A binder for the TonB C-terminal domain-containing protein of Flavobacterium faced a mixed chemical problem. The site joined a helix to a neighbouring strand and loops, placing water-shy side chains beside charged lysines and backbone groups that need hydrogen bonds. A nanobody had to suit all of these at once. Every structure here was predicted, and every verdict on binding came from scoring those modelled interfaces, not from measurement.

The target sequence was: MQNFLFLAIALFAFQMVSAQESTNVQDETIYYTADLEVRPEFYGGMAIFIKFIGTNYQVPDVKNLNGKVLVTFVVEKDGSLTNFKVRKDLGYGTGDEAIRVLKLSPKWKPGVLNGKNVRCAYSLPINVMGKL

The starting nanobody was: QVQLVESGGGLVQAGGSLRLSCAASGSISRFGWLGWYRQAPGKQRELVAVIYNKYLRFYADSVEGRSTISSDNAKNTVYLQLSSLKPEDTAVYYCNAEGPPDDWDSDDYDYWGQGTQVTVSS

Folding the sequences together gives this model.
């Protein structure tokens, strides 16, 4: 009789822990910009974001460098940028330079869905036309 | 003072192409920002494409992969090539140039053209 009671209490505690873990998993969803009511935005808007990138991005001194550098990252619910990945690179450190510059960014305005700030995947293409 | 004059707009069938031109009355090589914006009826003006500091090009998501911005410093002209045109591309397109003034005490860093209409029919 005593061992049966301890087993029942342990089962209740296990269920409470599992329920809280399931609830927390739903908060980790990452949305795409196309699915949002309000897309995430750099402070001051797209033109200011481009000026931020252009002011800080160092193009390597390589002749005939021409193409797209593609970086993805997450704009968090608090506007911080995380989970940087180079998806396309031209070599010569062009992808890593994009990440370096993005890590200098102030917090963004986060994306909004159903009236709430959400995590959002963001894709940034930088088209480079090098010297010559 | 620099004047910007756009041309090359018009009526185009969906799937077609256009090249917009922006002729400047002075040298464009001094500008760190040479851009194209557009404004559709009832919408805010939005950035379409920009050349930043000669080496970097940026495109709005809506035109990425089907537009090319370029410049010809000898002709003081900025171009926007649009292809695979959609009815959603219907707008007035504006040329913009920004940069430090030649004269350090000038307050005007921001030059705009009058706009050119692009209409895409289905």
């Amino acid at each position: 009789m005593q061992n049966f009671l301890f087993l029942a209490i342990a089962l209740f505690a296990f269920q409470m822990v599992s329920a809280q873990e399931s609830t927390n998993v739903q908060d980790e969803t990452i949305y795409y910009t196309a699915d949002l009511e309000v897309r995430p935005e750099f402070y001051g808007g797209m033109a200011i974001f481009i000026k931020f990138i252009g002011t800080n991005y160092q193009v390597p001194d390589v002749k005939n460098l021409n193409g797209k550098v593609l970086v993805t990252f997450v704009v968090e619910k608090d506007g911080s940028l995380t989970n940087f990945k180079v998806r396309k690179d031209l070599g010569y450190g062009t992808g890593d330079e994009a990440i370096r510059v993005l890590k200098l960014s102030p917090k963004w305005k986060p994306g909004v869905l159903n009236g709430k700030n959400v995590r959002c995947a963001y894709s940034l293409p930088i088209n480079v036309m090098g010297k010559l | 003072q620099v004047q910007l004059v756009e041309s090359g707009g018009g009526l185009v069938q969906a799937g077609g192409s256009l090249r917009l031109s922006c002729a400047a009355s002075g040298s464009i090589s001094r500008f760190g920002w040479l851009g194209w914006y557009r404004q559709a009826p009832g919408k805010q003006r939005e950035l379409v494409a920009v050349i930043y500091n000669k080496y970097l090009r940026f495109y709005a998501d809506s035109v990425e992969g089907r537009s090319t911005i370029s410049s010809d410093n000898a002709k003081n002209t900025v171009y926007l090539q649009l292809s695979s045109l959609k009815p959603e591309d219907t707008a007035v397109y504006y040329c913009n140039a920004e940069g430090p003034p030649d004269d350090w005490d000038s307050d005007d860093y921001d030059y705009w053209g009058q706009g050119t209409q692009v209409t895409v029919s289905s």

Residues are numbered sequentially along each chain, not by an antibody convention. In the starting model, the binder's CDR2 loop lay against both helix and strand. From CDR1, Trp33 rested on target Ala47, Ile50 and Lys51, while binder Glu98 in CDR3 and Glu64 in the framework formed salt bridges with target Lys51 and Lys68, respectively. Each round made substitutions in the working design, the best so far, and was judged against it.

The first round made Phe58Gln in CDR2, where the ring had touched target Ile50, Ile53 and Ile126. The result was a large predicted loss, and the binder could not be placed with confidence. A polar amide was probably a poor partner for this cluster of isoleucines, drawn from both helix and strand.

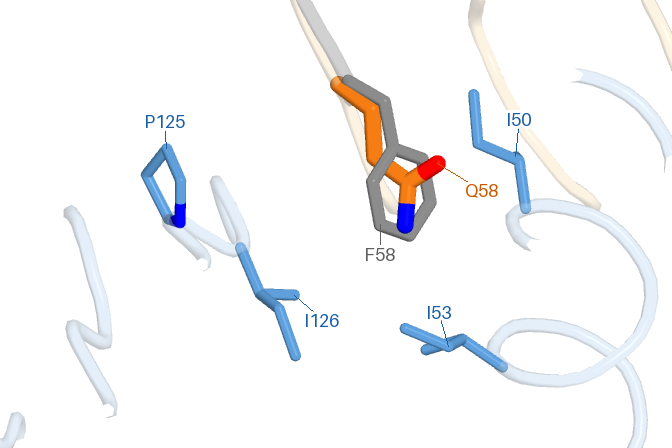
Phe58Gln, overlaid on the earlier pose near target Ile50, Ile53 and Ile126, with the old side chain gray, the new one orange and target residues blue. Dashes in these pictures mark polar contacts in a single prediction; some don't hold up in repeat predictions, and the text doesn't count them.

Round two tested Leu56Ala, shortening a CDR2 side chain that lay against target Tyr57, Val59 and Val128. This variant scored far below the working design and gave no dependable pose. A methyl group presumably could not fill the nonpolar space that leucine had occupied.

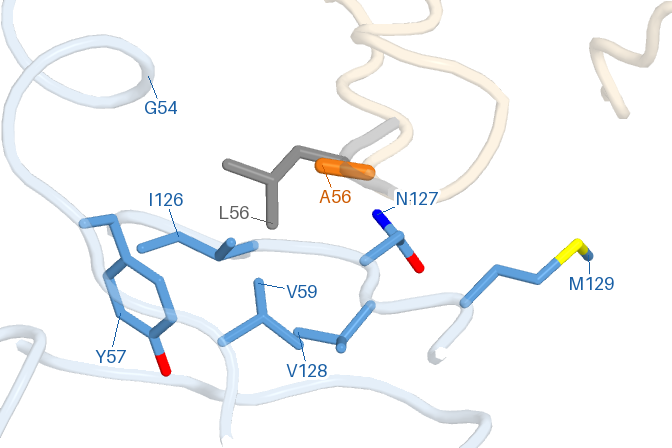
Leu56Ala, overlaid on the earlier pose near target Tyr57, Val59 and Val128.

Round three paired Tyr52Leu with Tyr55Arg in CDR2. Tyr52 had touched target Lys51 and Gly54 and hydrogen-bonded to Thr55; Tyr55 had touched target Gly130 and shared a backbone hydrogen bond with Met129. The pair brought a large predicted gain and entered the working design. Leu52 now met target Ile50 and Gly54. Arg55 kept the backbone bond, added another to the Met129 backbone, and lay against target Val59 and Lys131, despite the latter's like charge. Binder Asn53 and Arg57 also gained hydrogen bonds, and Leu56 reached target Ile126. The loop may have seated better as a whole, though neither substitution could be credited alone.

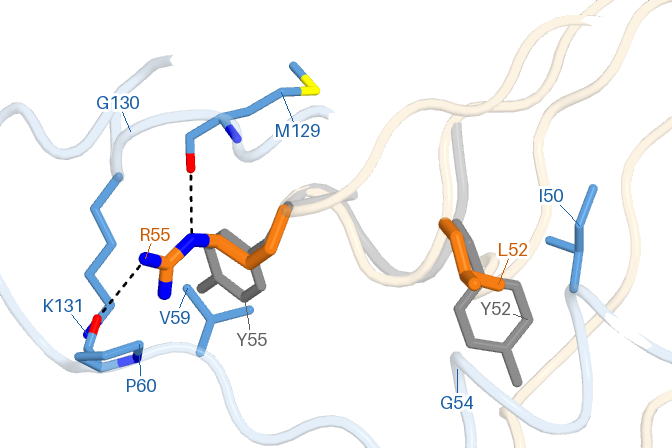
Tyr52Leu and Tyr55Arg, with target Ile50, Gly54, Val59, Met129 and Lys131.

In round four, Trp104Thr removed a CDR3 ring that leaned on target Lys51. The change was predicted to be neutral and was not kept. Threonine made no lasting contact, so the ring apparently contributed little.

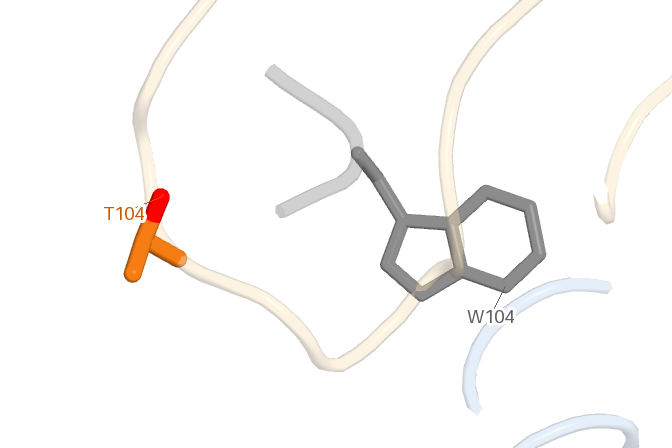
Trp104Thr, with the old binder overlaid on the new pose and no target residue near enough to draw.

Round five combined Trp33Val, at the CDR1 contact with target Ala47, Ile50 and Lys51, and Leu56Tyr, beside target Tyr57, Val59, Ile126 and Val128. The predicted loss was large, with no reliable binding mode. Valine may have covered too little of the helix, tyrosine may have crowded its neighbours, or both.

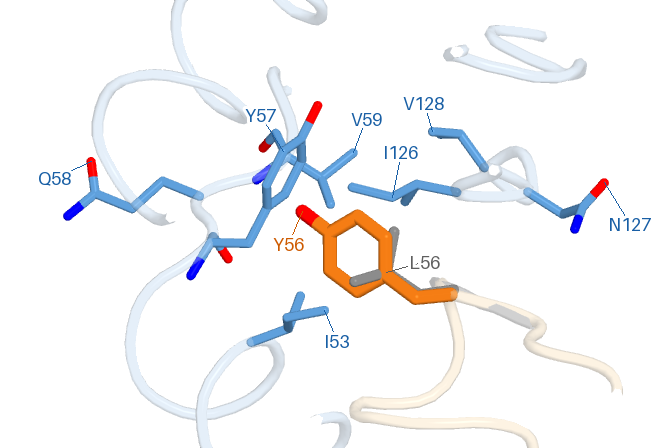
Leu56Tyr, overlaid on the earlier pose near target Tyr57, Val59, Ile126 and Val128.

Round six made Phe58Arg at the target's isoleucine cluster, together with Tyr59Phe, whose original side chain only grazed target Asn127. The combination was predicted to be strongly deleterious, and its placement was uncertain. A charge among the isoleucines was the likelier cause, although the two changes were not separated.

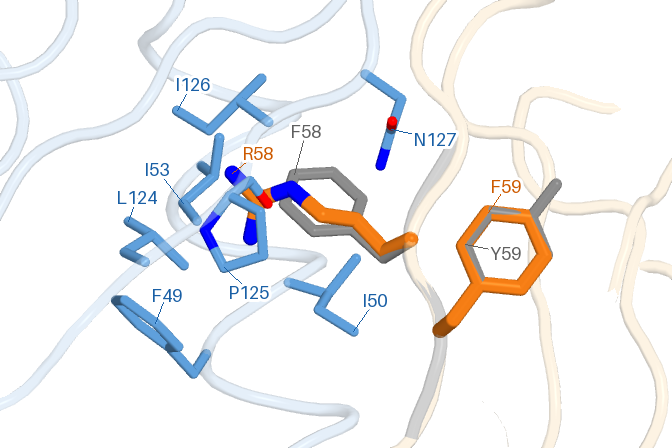
Phe58Arg and Tyr59Phe, overlaid on the earlier pose near target Ile50, Ile53, Ile126 and Asn127.

Phe58Tyr, in round seven, added just a hydroxyl to the ring facing the same three isoleucines. It scored far below the working design. Tyr58 retained target Ile50 but lost Ile53 and Ile126, and binder Val50, Arg55 and Leu56 each gave up a contact. The cluster seemed to have neither room nor a partner for the hydroxyl. All three replacements had brought polarity to a place that evidently suited plain hydrocarbon.

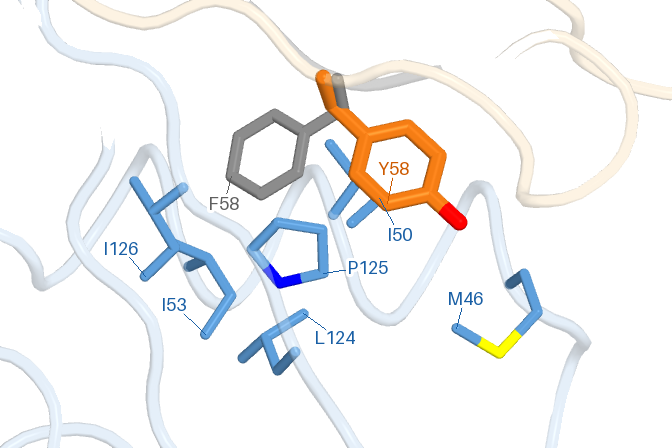
Phe58Tyr, with target Ile50, Ile53 and Ile126.

Round eight introduced Lys54Gly and Arg57Thr in CDR2. Lys54 had only brushed target Met129, while Arg57 rested on it and hydrogen-bonded through its backbone to target Asn127. A clear predicted loss followed. The contacts at both positions survived and so offered no explanation, though glycine might have made the loop too flexible.

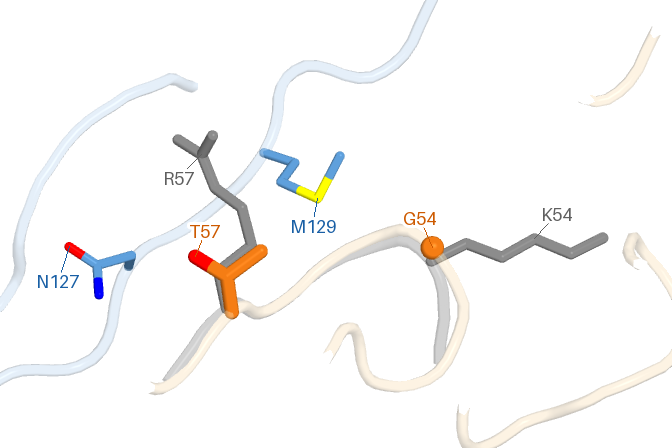
Lys54Gly and Arg57Thr, with target Asn127 and Met129.

Round nine made two chemically conservative substitutions, Arg55Lys and Leu56Val. The arginine had engaged target Val59, Met129 and Lys131, and the leucine target Tyr57, Val59, Ile126 and Val128. The variant fell far below the working design in score, and no trustworthy pose emerged. Lysine keeps the charge but lacks arginine's spread of hydrogen-bond donors, and valine has a shorter reach than leucine; either difference could have mattered.

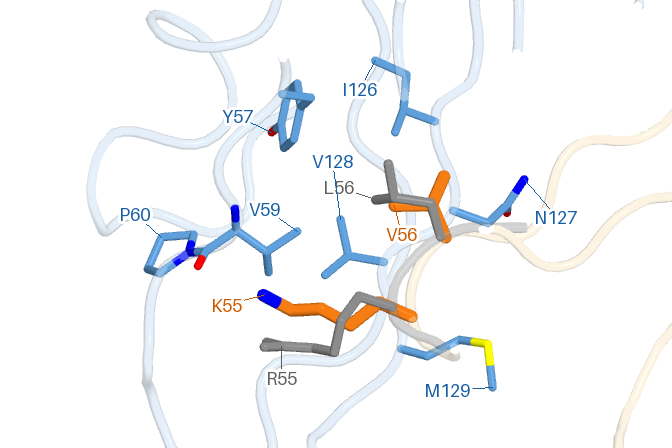
Arg55Lys and Leu56Val, overlaid on the earlier pose near target Tyr57, Val59, Val128 and Met129.

In round ten, Arg55Phe replaced the same arginine, and Trp104Gln removed the ring beside target Lys51. Together they were predicted to be deleterious. Phe55 kept target Val59 and the backbone pairing with Met129, but lost the additional hydrogen bond and the Lys131 contact; Gln104 found no stable partner. Since threonine had been tolerated at binder position 104, the missing arginine was the more plausible cause.

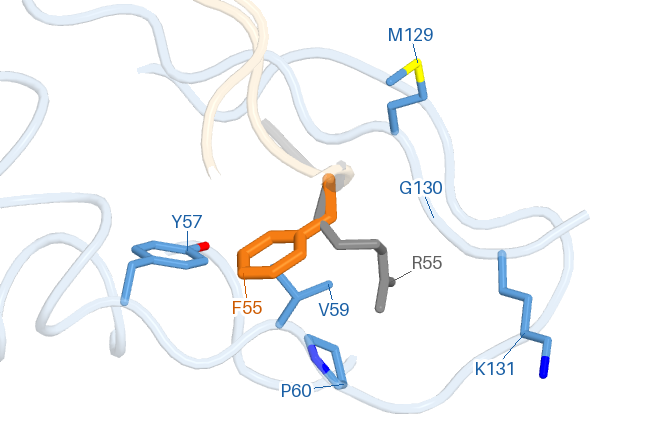
Arg55Phe, with target Val59, Met129 and Lys131.

Round eleven made Arg57Ser alone, at the residue that bonded to target Asn127 and lay on Met129. It yielded a predicted gain, and serine was carried forward. Those interactions persisted, as backbone bonds need no long side chain. Binder Ile51 now reached target Met129, although Leu56 slipped off target Ile126. Removing bulk may have let the chains settle together, a benefit that the accompanying glycine could have masked when threonine was tried.

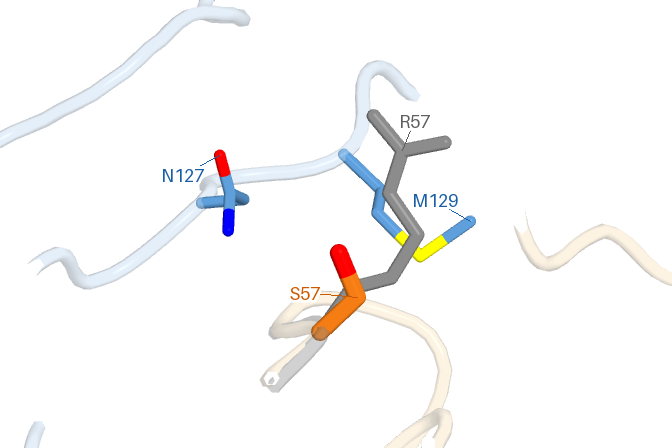
Arg57Ser, with target Asn127 and Met129.

Round twelve coupled Arg55Tyr, at the contact with target Val59, Met129 and Lys131, to Leu56Val, beside target Tyr57, Val59 and Val128. The outcome was a large predicted loss without a credible pose. Tyr55 had been compatible with a defined pose in the starting design, so suspicion fell on the shorter valine, probably compounded by losing arginine's extra hydrogen bond.

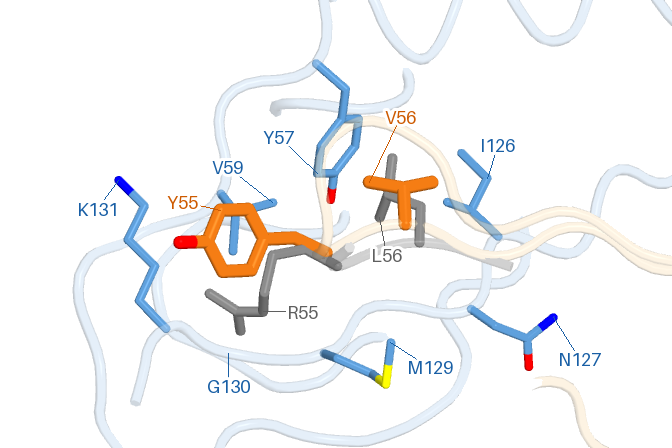
Arg55Tyr and Leu56Val, with target Tyr57, Val59, Met129 and Lys131.

Round thirteen joined Gly32Asp, at a CDR1 position with no consistent target contact, to Leu52Trp, where leucine touched target Ile50 and Gly54. The variant scored far below the working design and docked differently. Asp32 hydrogen-bonded to target Ser123, and Trp52 lay among target Met46, Phe49, Ile50, Leu124 and Pro125. These new contacts apparently did not compensate for leaving the original arrangement, and this round could not show which substitution drove the move.

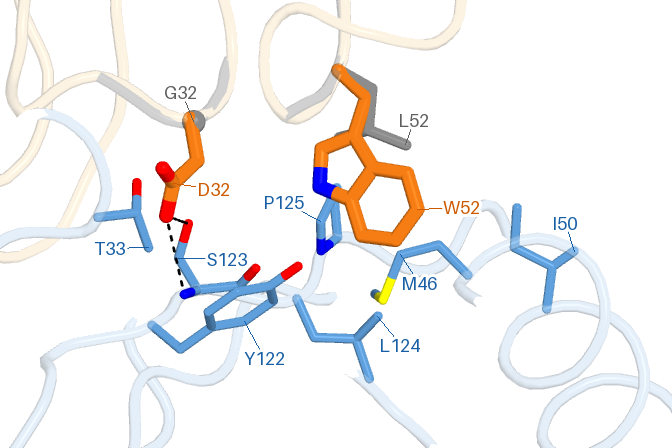
Gly32Asp and Leu52Trp, with the old binder overlaid on the new pose near target Met46, Ile50, Ser123 and Pro125.

Round fourteen tested Leu56Ile and Ser57Ala. The leucine had touched target Tyr57, Val59 and Val128, and the serine Asn127 and Met129. The pair was predicted to be deleterious. Ile56 no longer reached Val128, and Ala57 kept the backbone bonds but lost Met129. Both changes thinned the packing along the target strand, and isoleucine's earlier branch point suggested that shape mattered as well as hydrophobicity.

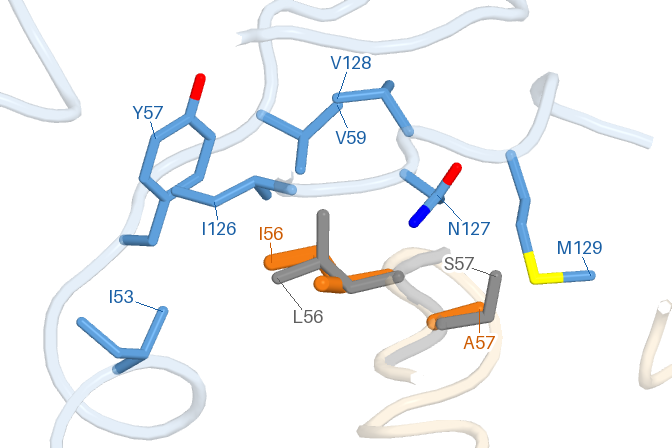
Leu56Ile and Ser57Ala, with target Tyr57, Val59, Asn127, Val128 and Met129.

Tyr109Lys, in round fifteen, altered a CDR3 residue that had no regular contact with the target. It scored about level with the working design and was set aside. Lysine also stayed clear of the target, which probably explained the indifference.

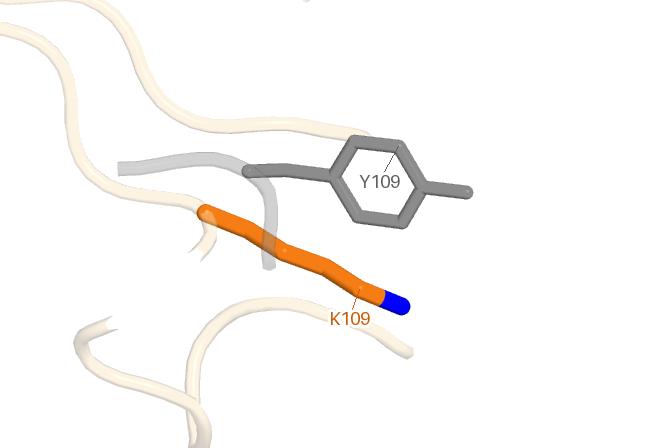
Tyr109Lys, with no target residue near enough to draw.

Round sixteen made Val50His and Ile51Leu in CDR2, where the original residues touched target Ile50 and Met129, respectively. A large predicted loss resulted, and the model settled on no convincing pose. The larger, more polar histidine may have clashed with the target isoleucine, but leucine's altered shape could also have disturbed the loop.

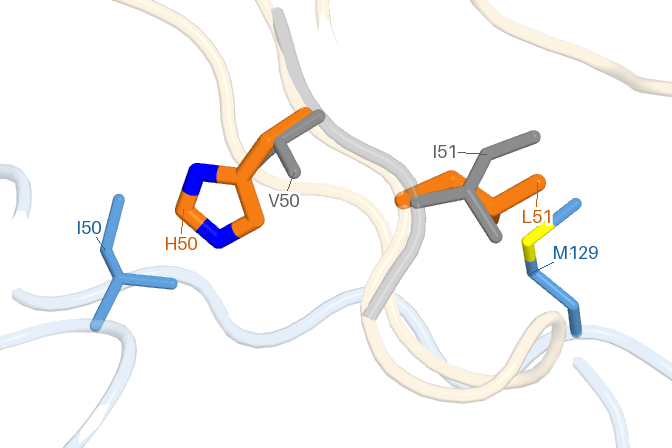
Val50His and Ile51Leu, overlaid on the earlier pose near target Ile50 and Met129.

Round seventeen combined Leu52Tyr, over target Ile50 and Gly54, with Leu56Ile, against target Tyr57, Val59 and Val128. This was predicted to be strongly deleterious, leaving the binder's position unresolved. Each residue had appeared separately in a defined pose, so two imperfect fits may have added together.

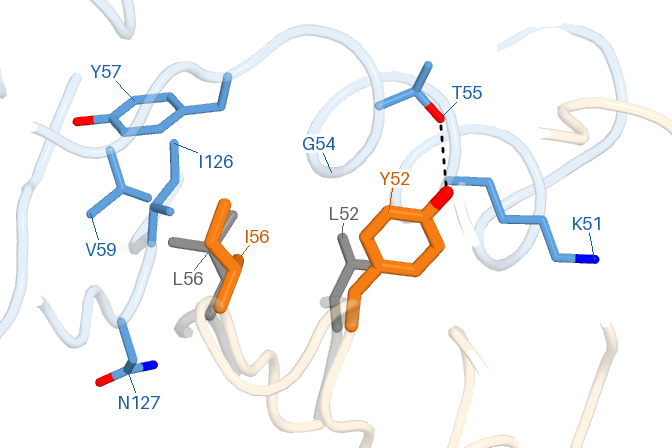
Leu52Tyr and Leu56Ile, with target Gly54, Thr55, Tyr57 and Val59.

Round eighteen made Leu52Trp, again at the contact with target Ile50 and Gly54, alongside Asp110Asn, at a CDR3 position lacking any persistent contact. The variant scored above the working design, and both substitutions were retained. Trp52 lay on target Gly54 and Thr55, and Leu56 regained target Ile126, though binder Asn53 lost its hydrogen bond. Glycine leaves an open patch on a helix that a flat ring could cover. Asn110 remained away from the target, but an indirect effect could not be excluded. The contrast with round thirteen suggested that Asp32 had caused the earlier displacement, or that tryptophan's value depended on its companion.

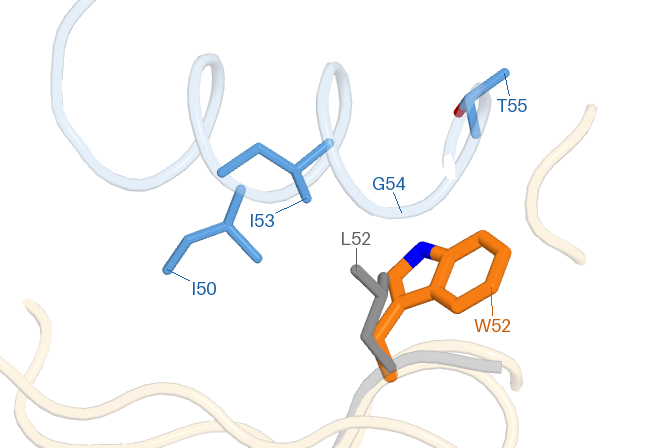
Leu52Trp, with target Ile50, Gly54 and Thr55.

This design was the best overall. It differed from the start by Tyr52Trp, Tyr55Arg, Arg57Ser and Asp110Asn, scored far above it, and had a confidently predicted interface.

Its sequence was: QVQLVESGGGLVQAGGSLRLSCAASGSISRFGWLGWYRQAPGKQRELVAVIWNKRLSFYADSVEGRSTISSDNAKNTVYLQLSSLKPEDTAVYYCNAEGPPDDWDSDDYNYWGQGTQVTVSS

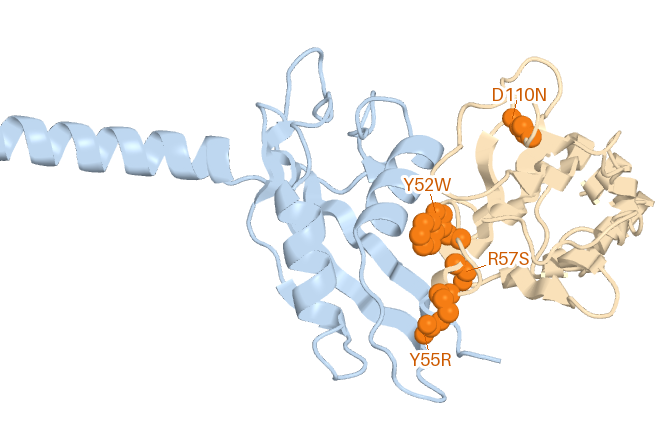
The final complex, with the target pale blue, the binder pale orange and side chains that differ from the start as orange spheres.

Against this target, the predictions favored an interface carried by CDR2, with closely fitted nonpolar side chains beside backbone hydrogen bonds. The strongest preferences were for binder Phe58 against target Ile50, Ile53 and Ile126, and binder Leu56 among target Tyr57, Val59, Ile126 and Val128. Along the target strand, they favored a small serine at binder position 57, bonded to Asn127, and arginine at 55, bonded to the Met129 backbone. On the helix, binder Trp33 and Val50 provided nonpolar cover, while position 52 accepted leucine or, in the right company, tryptophan. Salt bridges from binder Asp61, Glu64 and Glu98 to target Arg39, Lys68 and Lys51, respectively, completed the model but went untested. Binder positions 104 and 109 appeared tolerant. The predictions argued against polar or charged groups at binder position 58, against shortening, enlarging or rebranching Leu56, and, less certainly, against replacing Gly32 with aspartate or Lys54 with glycine.